The antibody Fv in this post covers a patch on a DUF952 domain-containing protein from Flavobacteriaceae where helix, strands and loop come together. The helical part offers a tryptophan, a leucine and a cysteine alongside polar asparagines. The strands mix aliphatic side chains with hydrogen-bonding groups from histidine, serine and tyrosine, and the loop region adds an aspartate and an isoleucine.

Target sequence: MVLYEYMRLSDPQQWNELCNNGQIITHFASIDCKYSLYGLHKFIVEVELCITTDKIIGKKPFVETHAMEKYLGNFNIN

Starting Fv: VH: QITLKESGPTLVKPTQTLTLTCTFSGFDLSEPFEQVSWIRQPPGKALEWLALINGGDSKYNNPSLKSRLTVTKDTSKNQVVLTMTNMDPVDTATYYCARFHQGSSKFYWGQGTLVTVSS VL: DIQMTQSPSSLSTSVGDRVTITCRASQGISNFLAWYQQKPGKAPKLLIYEASTLESGVASRFSGSGSGTDFTFTISSLQPEDVATYFCQQSYSNRLTFGQGTKLEIK

Predicted starting complex, target first:
Amino acid sequence: MVLYEYMRLSDPQQWNELCNNGQIITHFASIDCKYSLYGLHKFIVEVELCITTDKIIGKKPFVETHAMEKYLGNFNIN
Amino acid sequence: QITLKESGPTLVKPTQTLTLTCTFSGFDLSEPFEQVSWIRQPPGKALEWLALINGGDSKYNNPSLKSRLTVTKDTSKNQVVLTMTNMDPVDTATYYCARFHQGSSKFYWGQGTLVTVSS
Amino acid sequence: DIQMTQSPSSLSTSVGDRVTITCRASQGISNFLAWYQQKPGKAPKLLIYEASTLESGVASRFSGSGSGTDFTFTISSLQPEDVATYFCQQSYSNRLTFGQGTKLEIK
Repeated sequence: MVLYEYMRLSDPQQWNELCNNGQIITHFASIDCKYSLYGLHKFIVEVELCITTDKIIGKKPFVETHAMEKYLGNFNIN
Repeated sequence: QITLKESGPTLVKPTQTLTLTCTFSGFDLSEPFEQVSWIRQPPGKALEWLALINGGDSKYNNPSLKSRLTVTKDTSKNQVVLTMTNMDPVDTATYYCARFHQGSSKFYWGQGTLVTVSS
Repeated sequence: DIQMTQSPSSLSTSVGDRVTITCRASQGISNFLAWYQQKPGKAPKLLIYEASTLESGVASRFSGSGSGTDFTFTISSLQPEDVATYFCQQSYSNRLTFGQGTKLEIK
């Protein structure tokens, strides 16, 4: 599955795909936010979580290295 | 605060079906990344993972036991139910339910319930 | 499928001694490893998650290190209340697996 096909899935289908086939890469936390980064097929999904409740705020799939810059310093891809 | 509690019979006869209920609070098992697992520990032995169910209704059973195990959930009651058929004395163990969150990688355990299988 | 091999299977040592327990994964799991303490008849208690992060309310004599396949759990100075079984658990895969445990006793 490529990124375009994933983005055409319904929101519940996207979550199901991520939960079943996603591979955790790293967790990142700052003072007011928390992110978890997943490898999925040939792309990456960034999930934002509430720092105090772990409630999901949203997800962002992407393939571009520029979007990874915020994870430099605490991140070891591959 | 996340809590889980196992309930069900403490004594089961060989060949009977065991039904255990996990009642939980502090999370919603209809949400993505939420999982509840069943894990058992025979007296003095290692932990054995049995089954899980997640927020998307995906299920996985331990392959060595999969024909004997059924896991279901009722998110309106905050419950997960494990059914295990054809119980045998070797199935005597403490049975735990536990919550795992894929986003935080945190695992929270119930108290456990000892199930003894004997005549 | 990720096997967790824990060493030693049992350990007997003295109050005040440094205790070291190791856990090896059958494949790379990054830092997605937790350490638990379990006393007889009790549920496991989380001590350390993400290989080295101490859980809230856990004594500072407990520590963890490692990444990839090799992980170490340390008690810097053994206390009488630390008599328990200790085990590791990987969370890299959704199909969670556990080390077989290390029984810790005091001489």

Every structure and every effect on binding described here comes from computation rather than measurement. Each mutant carries one substitution and is compared with the template, meaning the best design so far. Antibody residues are labelled heavy or light and numbered sequentially along each chain; residues without either label belong to the target.

## Heavy S104Q

Replacing a small CDR-H3 serine with glutamine, heavy S104Q, gives a mutant that underperforms in silico by a wide margin. In the template, the serine sits against target D54 and hydrogen bonds to it, a natural pairing of hydroxyl and carboxylate. Glutamine can also donate hydrogen bonds, but its amide lies farther from the backbone and may overshoot so close a partner. The mutant cannot be placed reliably on the target, so this remains an inference. The serine stays.

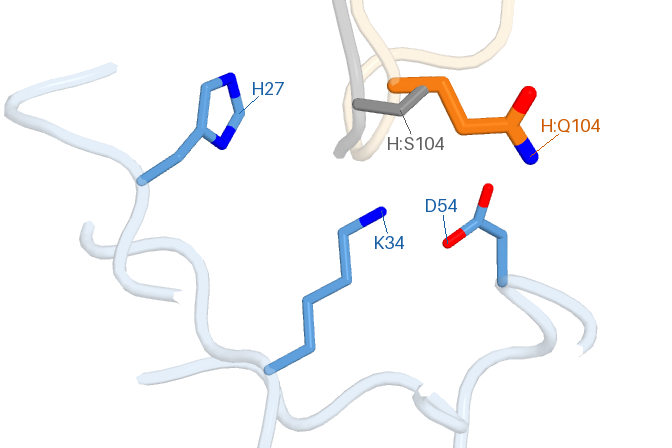
Heavy S104Q, with the old side chain in gray, the new one in orange, and target H27, K34 and D54 in blue. Each close-up shows one of several predicted models, with close polar atoms joined by dashes; a bond that most other predictions lack is treated as absent in the text.

## Heavy G103H

Next door in CDR-H3, heavy G103H introduces a histidine, and the modelled interface deteriorates sharply. The glycine works through its backbone, which hydrogen bonds to H27 and S36 on the target's strands. A bulky, polar ring may be hard to accommodate while the main chain lies this close, though there is no dependable structure of the mutant complex to confirm it. The substitution is dropped.

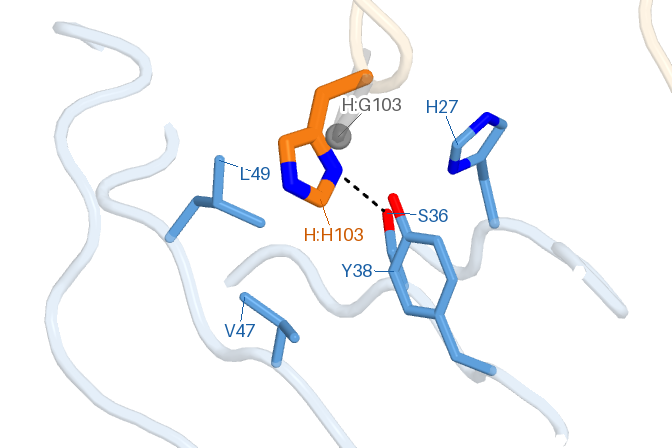
Heavy G103H with target H27, S36, Y38, V47 and L49.

## Heavy G103L

With leucine at the same position, heavy G103L performs about level with the template in silico. The tie conceals a trade. Leucine reaches a hydrophobic patch formed by target Y38, L49 and I56, but the backbone hydrogen bonds to H27 and S36 disappear. Heavy Q102 also loses its packing against C19 and its backbone bond to Y38, and heavy S105 lets go of H27. The added nonpolar contact appears to roughly offset these losses, and the template is unchanged.

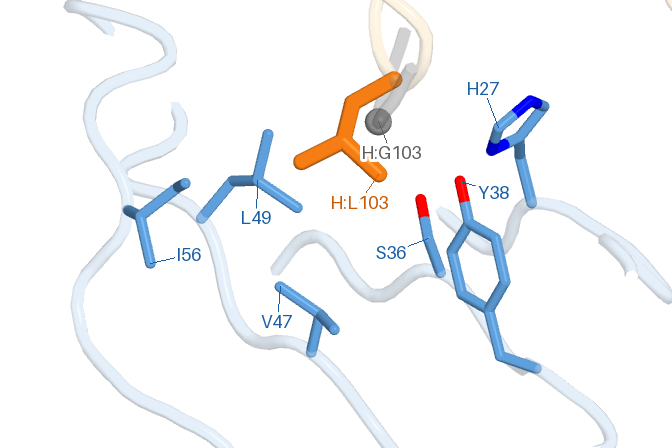
Heavy G103L with target H27, S36, Y38, V47, L49 and I56.

## Heavy S104R

Heavy S104R puts arginine into CDR-H3 and badly underperforms in silico. A salt bridge to target D54 looks plausible on paper, yet the serine's snug hydrogen bond gives way to a complex with no well-defined arrangement. Taken with the glutamine result, this suggests that the site suits a short side chain, and that a complementary charge does not make up for extra length. Serine is kept.

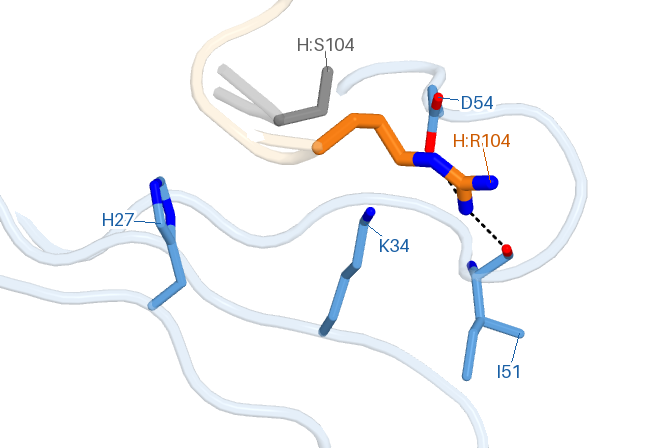
Heavy S104R with target H27, K34, I51 and D54.

## Light F32Y

Light F32Y adds just a hydroxyl to a CDR-L1 ring, and the modelled interface deteriorates severely. The phenylalanine lies across target I24, I25 and H27, a stretch of strand well suited to a nonpolar aromatic. A hydroxyl at its tip could crowd that surface or be buried without a partner, but the mutant's position is too uncertain to tell. The template retains phenylalanine.

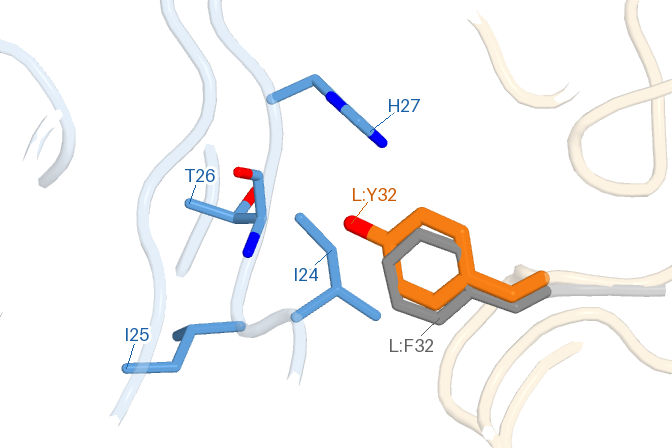
Light F32Y beside target I24, I25, T26 and H27.

## Light N94M

In CDR-L3, light N94M exchanges asparagine for methionine, and the mutant falls far behind the template in silico. The asparagine hydrogen bonds to the backbone of C19 in the target's helix. Methionine is longer and has no side-chain donor, so losing that bond is a likely contributor, although the prediction yields no trustworthy new contacts. Asparagine remains.

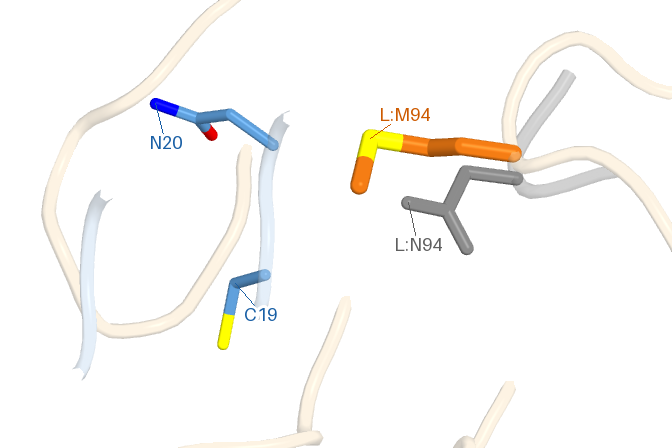
Light N94M near target C19 and N20.

## Heavy F33V

Shrinking a CDR-H1 phenylalanine with heavy F33V causes a large deterioration of the modelled interface. The ring nestles among target W15, L18, C19, Y38, V47 and I56, a largely hydrophobic cluster that spans helix, strands and loop. Valine is hydrophobic too, but probably too short to fill that space, and the mutant finds no convincing way to sit on the target. It is set aside.

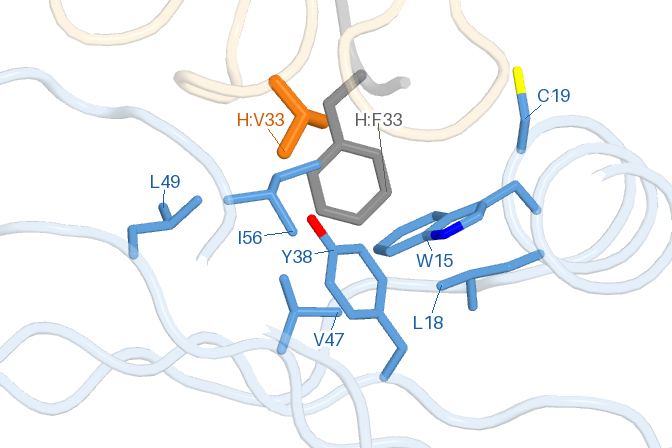
Heavy F33V with target W15, L18, C19, Y38, V47, L49 and I56.

## Light N31K

Light N31K, which places a lysine in CDR-L1, outperforms the template in silico. The asparagine has no consistent contact with the target, and the lysine only grazes T26 and H27. Its longer reach or positive charge may help at the rim of the interface, but such faint contact does not really explain the gain. Light N31K is carried forward in the new template.

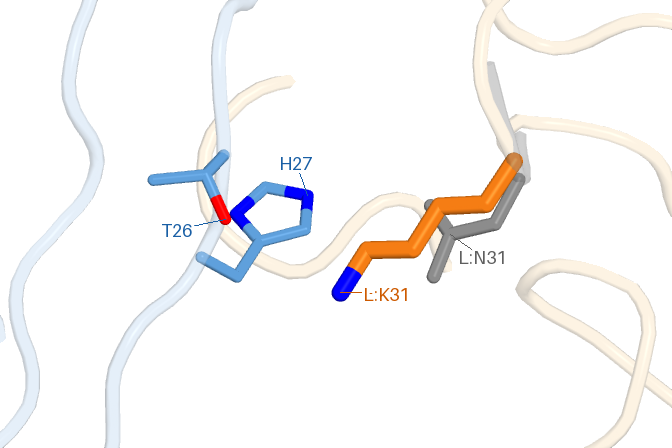
Light N31K beside target T26 and H27.

## Light L96W

When light L96W brings tryptophan into CDR-L3, the modelled interface deteriorates. Neither the old nor the new side chain engages the target steadily. The visible difference lies elsewhere, as light F32 loses its contact with H27. The larger ring may nudge neighbouring loops within the antibody, passing the disturbance on to the interface. Leucine is retained.

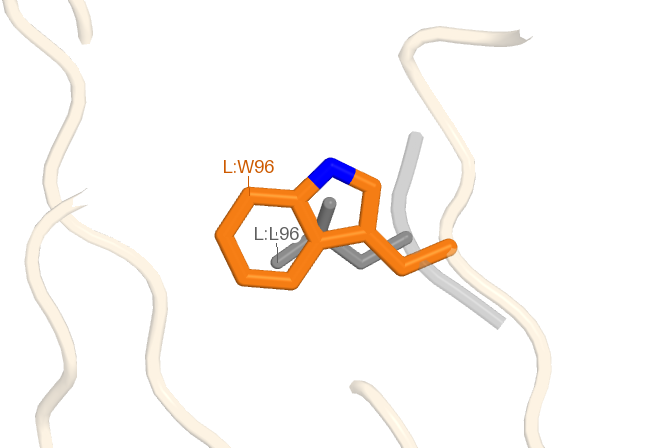
Light L96W, with no target residue near enough to be drawn.

## Heavy Q102Y

Heavy Q102Y swaps a CDR-H3 glutamine for tyrosine and underperforms dramatically in silico. The glutamine links the target's helix to a strand: its side chain rests against C19 and hydrogen bonds to that residue's backbone, while its own backbone bonds to Y38. A rigid aromatic ring probably cannot reproduce the geometry of the flexible amide. No reliable picture of the mutant complex emerges, and glutamine stays.

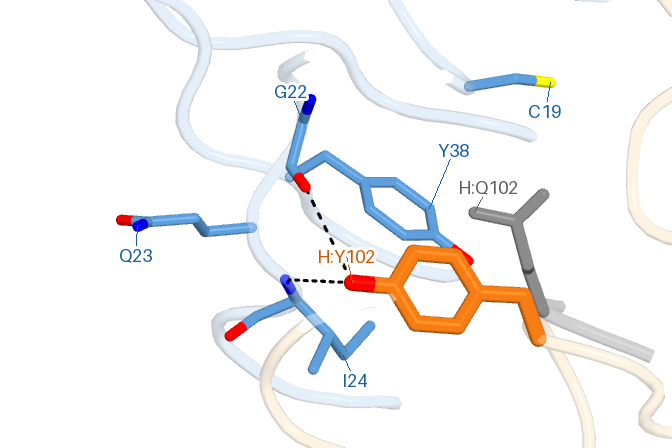
Heavy Q102Y with target C19, G22, Q23, I24 and Y38.

## Heavy P32I

Trading a CDR-H1 proline for isoleucine, heavy P32I, yields a mutant that underperforms in silico. Proline touches target W15 and I56. Isoleucine keeps W15 but leaves I56 in favor of N16 and C19 on the helix. Meanwhile, heavy N54 loses its hydrogen bond to N20, light F32 its contact with H27, and light Y92 its backbone bond to Q23. Losses across both chains suggest that the whole Fv shifts on the target. The template keeps its proline.

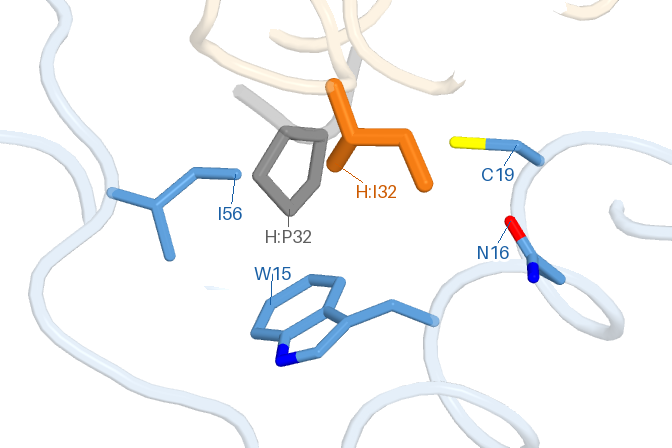
Heavy P32I with target W15, N16, C19 and I56.

## Heavy G103P

Heavy G103P turns the CDR-H3 glycine into proline, and the modelled interface improves. The backbone hydrogen bonds to target H27 and S36 survive, and the ring adds contact with L49. Neighbouring heavy Q102 rearranges, giving up its bond to the C19 backbone to lie against I24 and Y38 and form a side-chain hydrogen bond to Y38. There are other costs, as heavy P32 parts from I56 and heavy F33 from V47.

Proline seems compact enough to add nonpolar contact without displacing the backbone, whereas leucine gains contact at the backbone's expense and histidine is both bulky and polar. It may also stiffen the loop in a useful shape. Heavy G103P joins light N31K in the template.

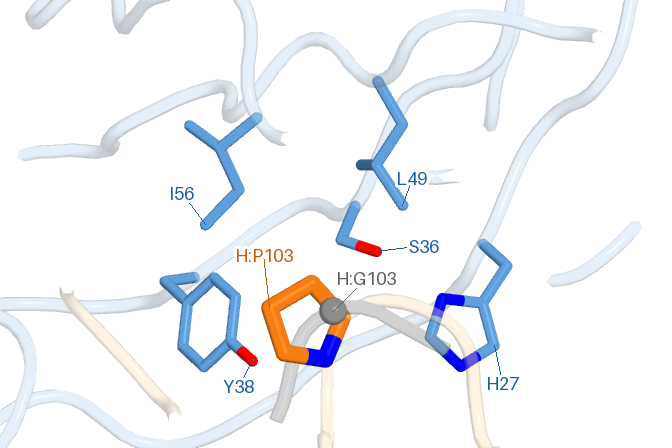
Heavy G103P with target H27, S36, Y38, L49 and I56.

## Light Y92F

Removing a CDR-L3 hydroxyl with light Y92F leaves the in silico result essentially unchanged. Like tyrosine, phenylalanine leans against target Q23 and hydrogen bonds to it through the antibody backbone. The hydroxyl therefore appears dispensable. With no clear gain, the template keeps tyrosine.

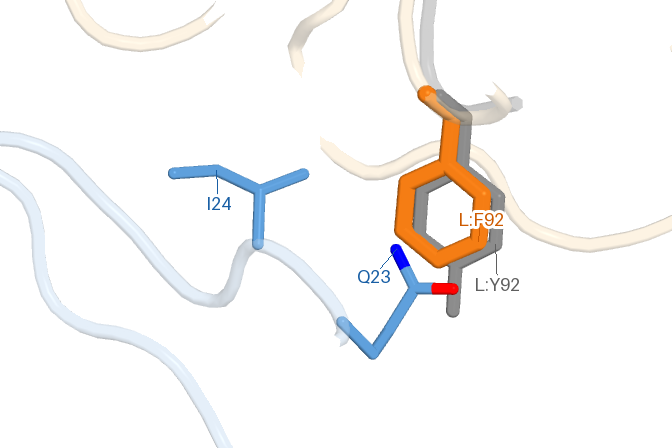
Light Y92F beside target Q23 and I24.

## Heavy G56S

Heavy G56S gives a CDR-H2 glycine a small polar side chain, and the mutant roughly matches the template in silico. Glycine only skims target N16, while serine makes fuller contact without forming a hydrogen bond. Simply touching this polar helix residue seems to add little, and the substitution is not carried forward.

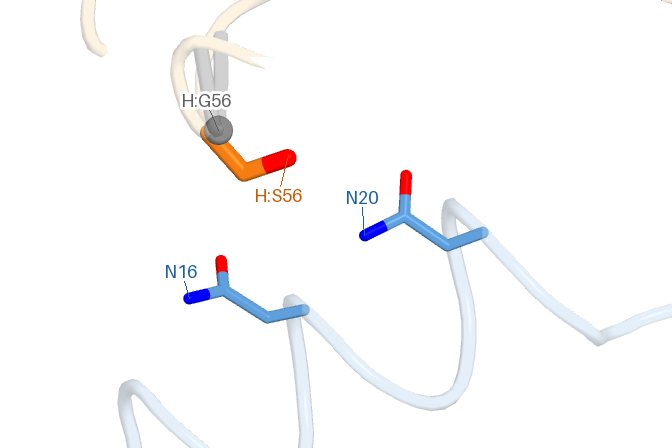
Heavy G56S near target N16 and N20.

## Heavy S58G

Farther along CDR-H2, heavy S58G removes a side chain and outperforms the template in silico. The serine's hydrogen bond to target N20 is lost, and glycine merely brushes N16 and N20. The gain appears to come from adjacent heavy D57, which now hydrogen bonds to N16 and N20 with its side chain and to N16 with its backbone. Glycine's flexibility or small size may let the loop bring that aspartate up to the asparagines, whose amides are good donors for a carboxylate. Heavy S58G enters the template.

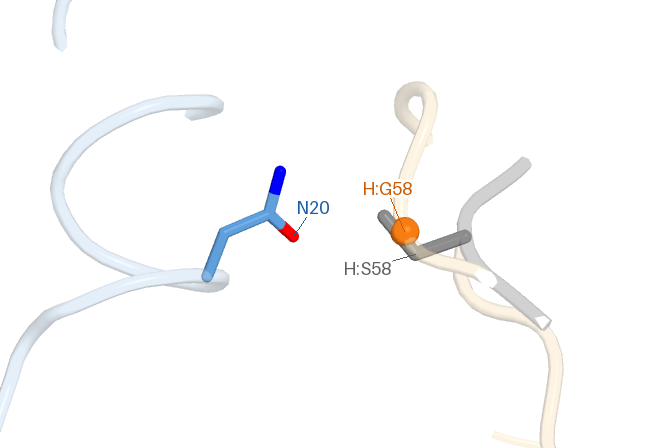
Heavy S58G beside target N20.

## Light Y92H

With light Y92H, a histidine takes the place of the CDR-L3 tyrosine and the modelled interface deteriorates. The packing and backbone hydrogen bond with target Q23 vanish. Histidine instead settles against I24 and bonds to its backbone, apparently a poorer exchange. Since phenylalanine is tolerated here, the larger, less polar six-membered ring seems to be what maintains the Q23 contact. Tyrosine stays.

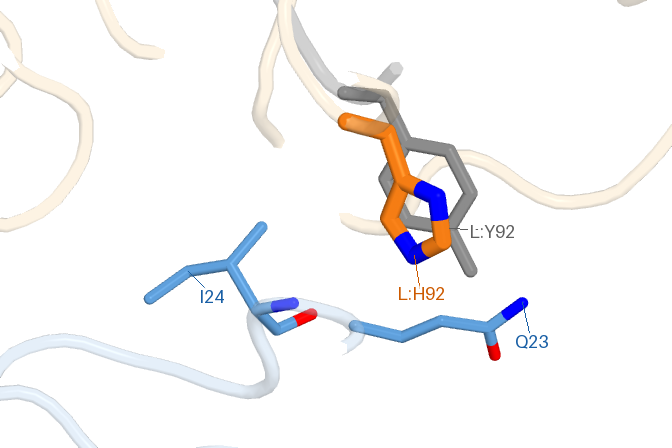
Light Y92H with target Q23 and I24.

## The resulting design

The best design combines light N31K, heavy G103P and heavy S58G. It far outperforms the starting Fv in silico, and its interface is predicted with confidence.

Final Fv: VH: QITLKESGPTLVKPTQTLTLTCTFSGFDLSEPFEQVSWIRQPPGKALEWLALINGGDGKYNNPSLKSRLTVTKDTSKNQVVLTMTNMDPVDTATYYCARFHQPSSKFYWGQGTLVTVSS VL: DIQMTQSPSSLSTSVGDRVTITCRASQGISKFLAWYQQKPGKAPKLLIYEASTLESGVASRFSGSGSGTDFTFTISSLQPEDVATYFCQQSYSNRLTFGQGTKLEIK

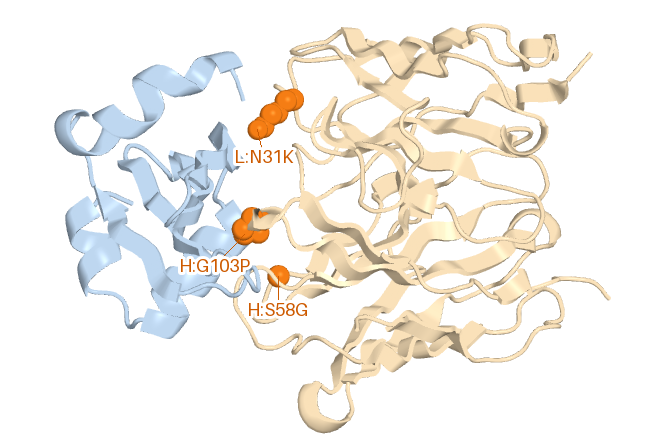
The whole final complex, with the target in pale blue, the binder in pale orange and the side chains that differ from the start as orange spheres.

## What this target wants from a binder

The predictions favor nonpolar aromatic rings on the target's hydrophobic surfaces. Heavy F33 fills the space among W15, L18, C19 and Y38, with heavy P32 beside it on W15, and light F32 covers I24, I25 and H27. Even modest departures are disfavored: valine at heavy 33, isoleucine at heavy 32 and tyrosine at light 32. Against Q23, light 92 accepts tyrosine or phenylalanine but fares worse with histidine.

In CDR-H3, the modelled preference is for a close fit that preserves hydrogen bonds. Proline at heavy 103 keeps its backbone bonded to H27 and S36 while reaching L49 and I56 in the final complex. It is flanked by heavy Q102 on I24 and Y38 and by a small serine at heavy 104 against D54, with heavy S105 and light E50 also bonding to H27. The substitutions to avoid here add bulk: tyrosine at heavy 102, histidine at heavy 103, and glutamine or arginine at heavy 104.

Along the helix, the predictions favor short polar partners, namely light N94 for the C19 backbone, heavy N54 for N20, and heavy D57 for N16 and N20. Positions with little or no direct contact matter as well. The computed interface does better with glycine at heavy 58, with lysine at light 31, and with leucine rather than tryptophan at light 96.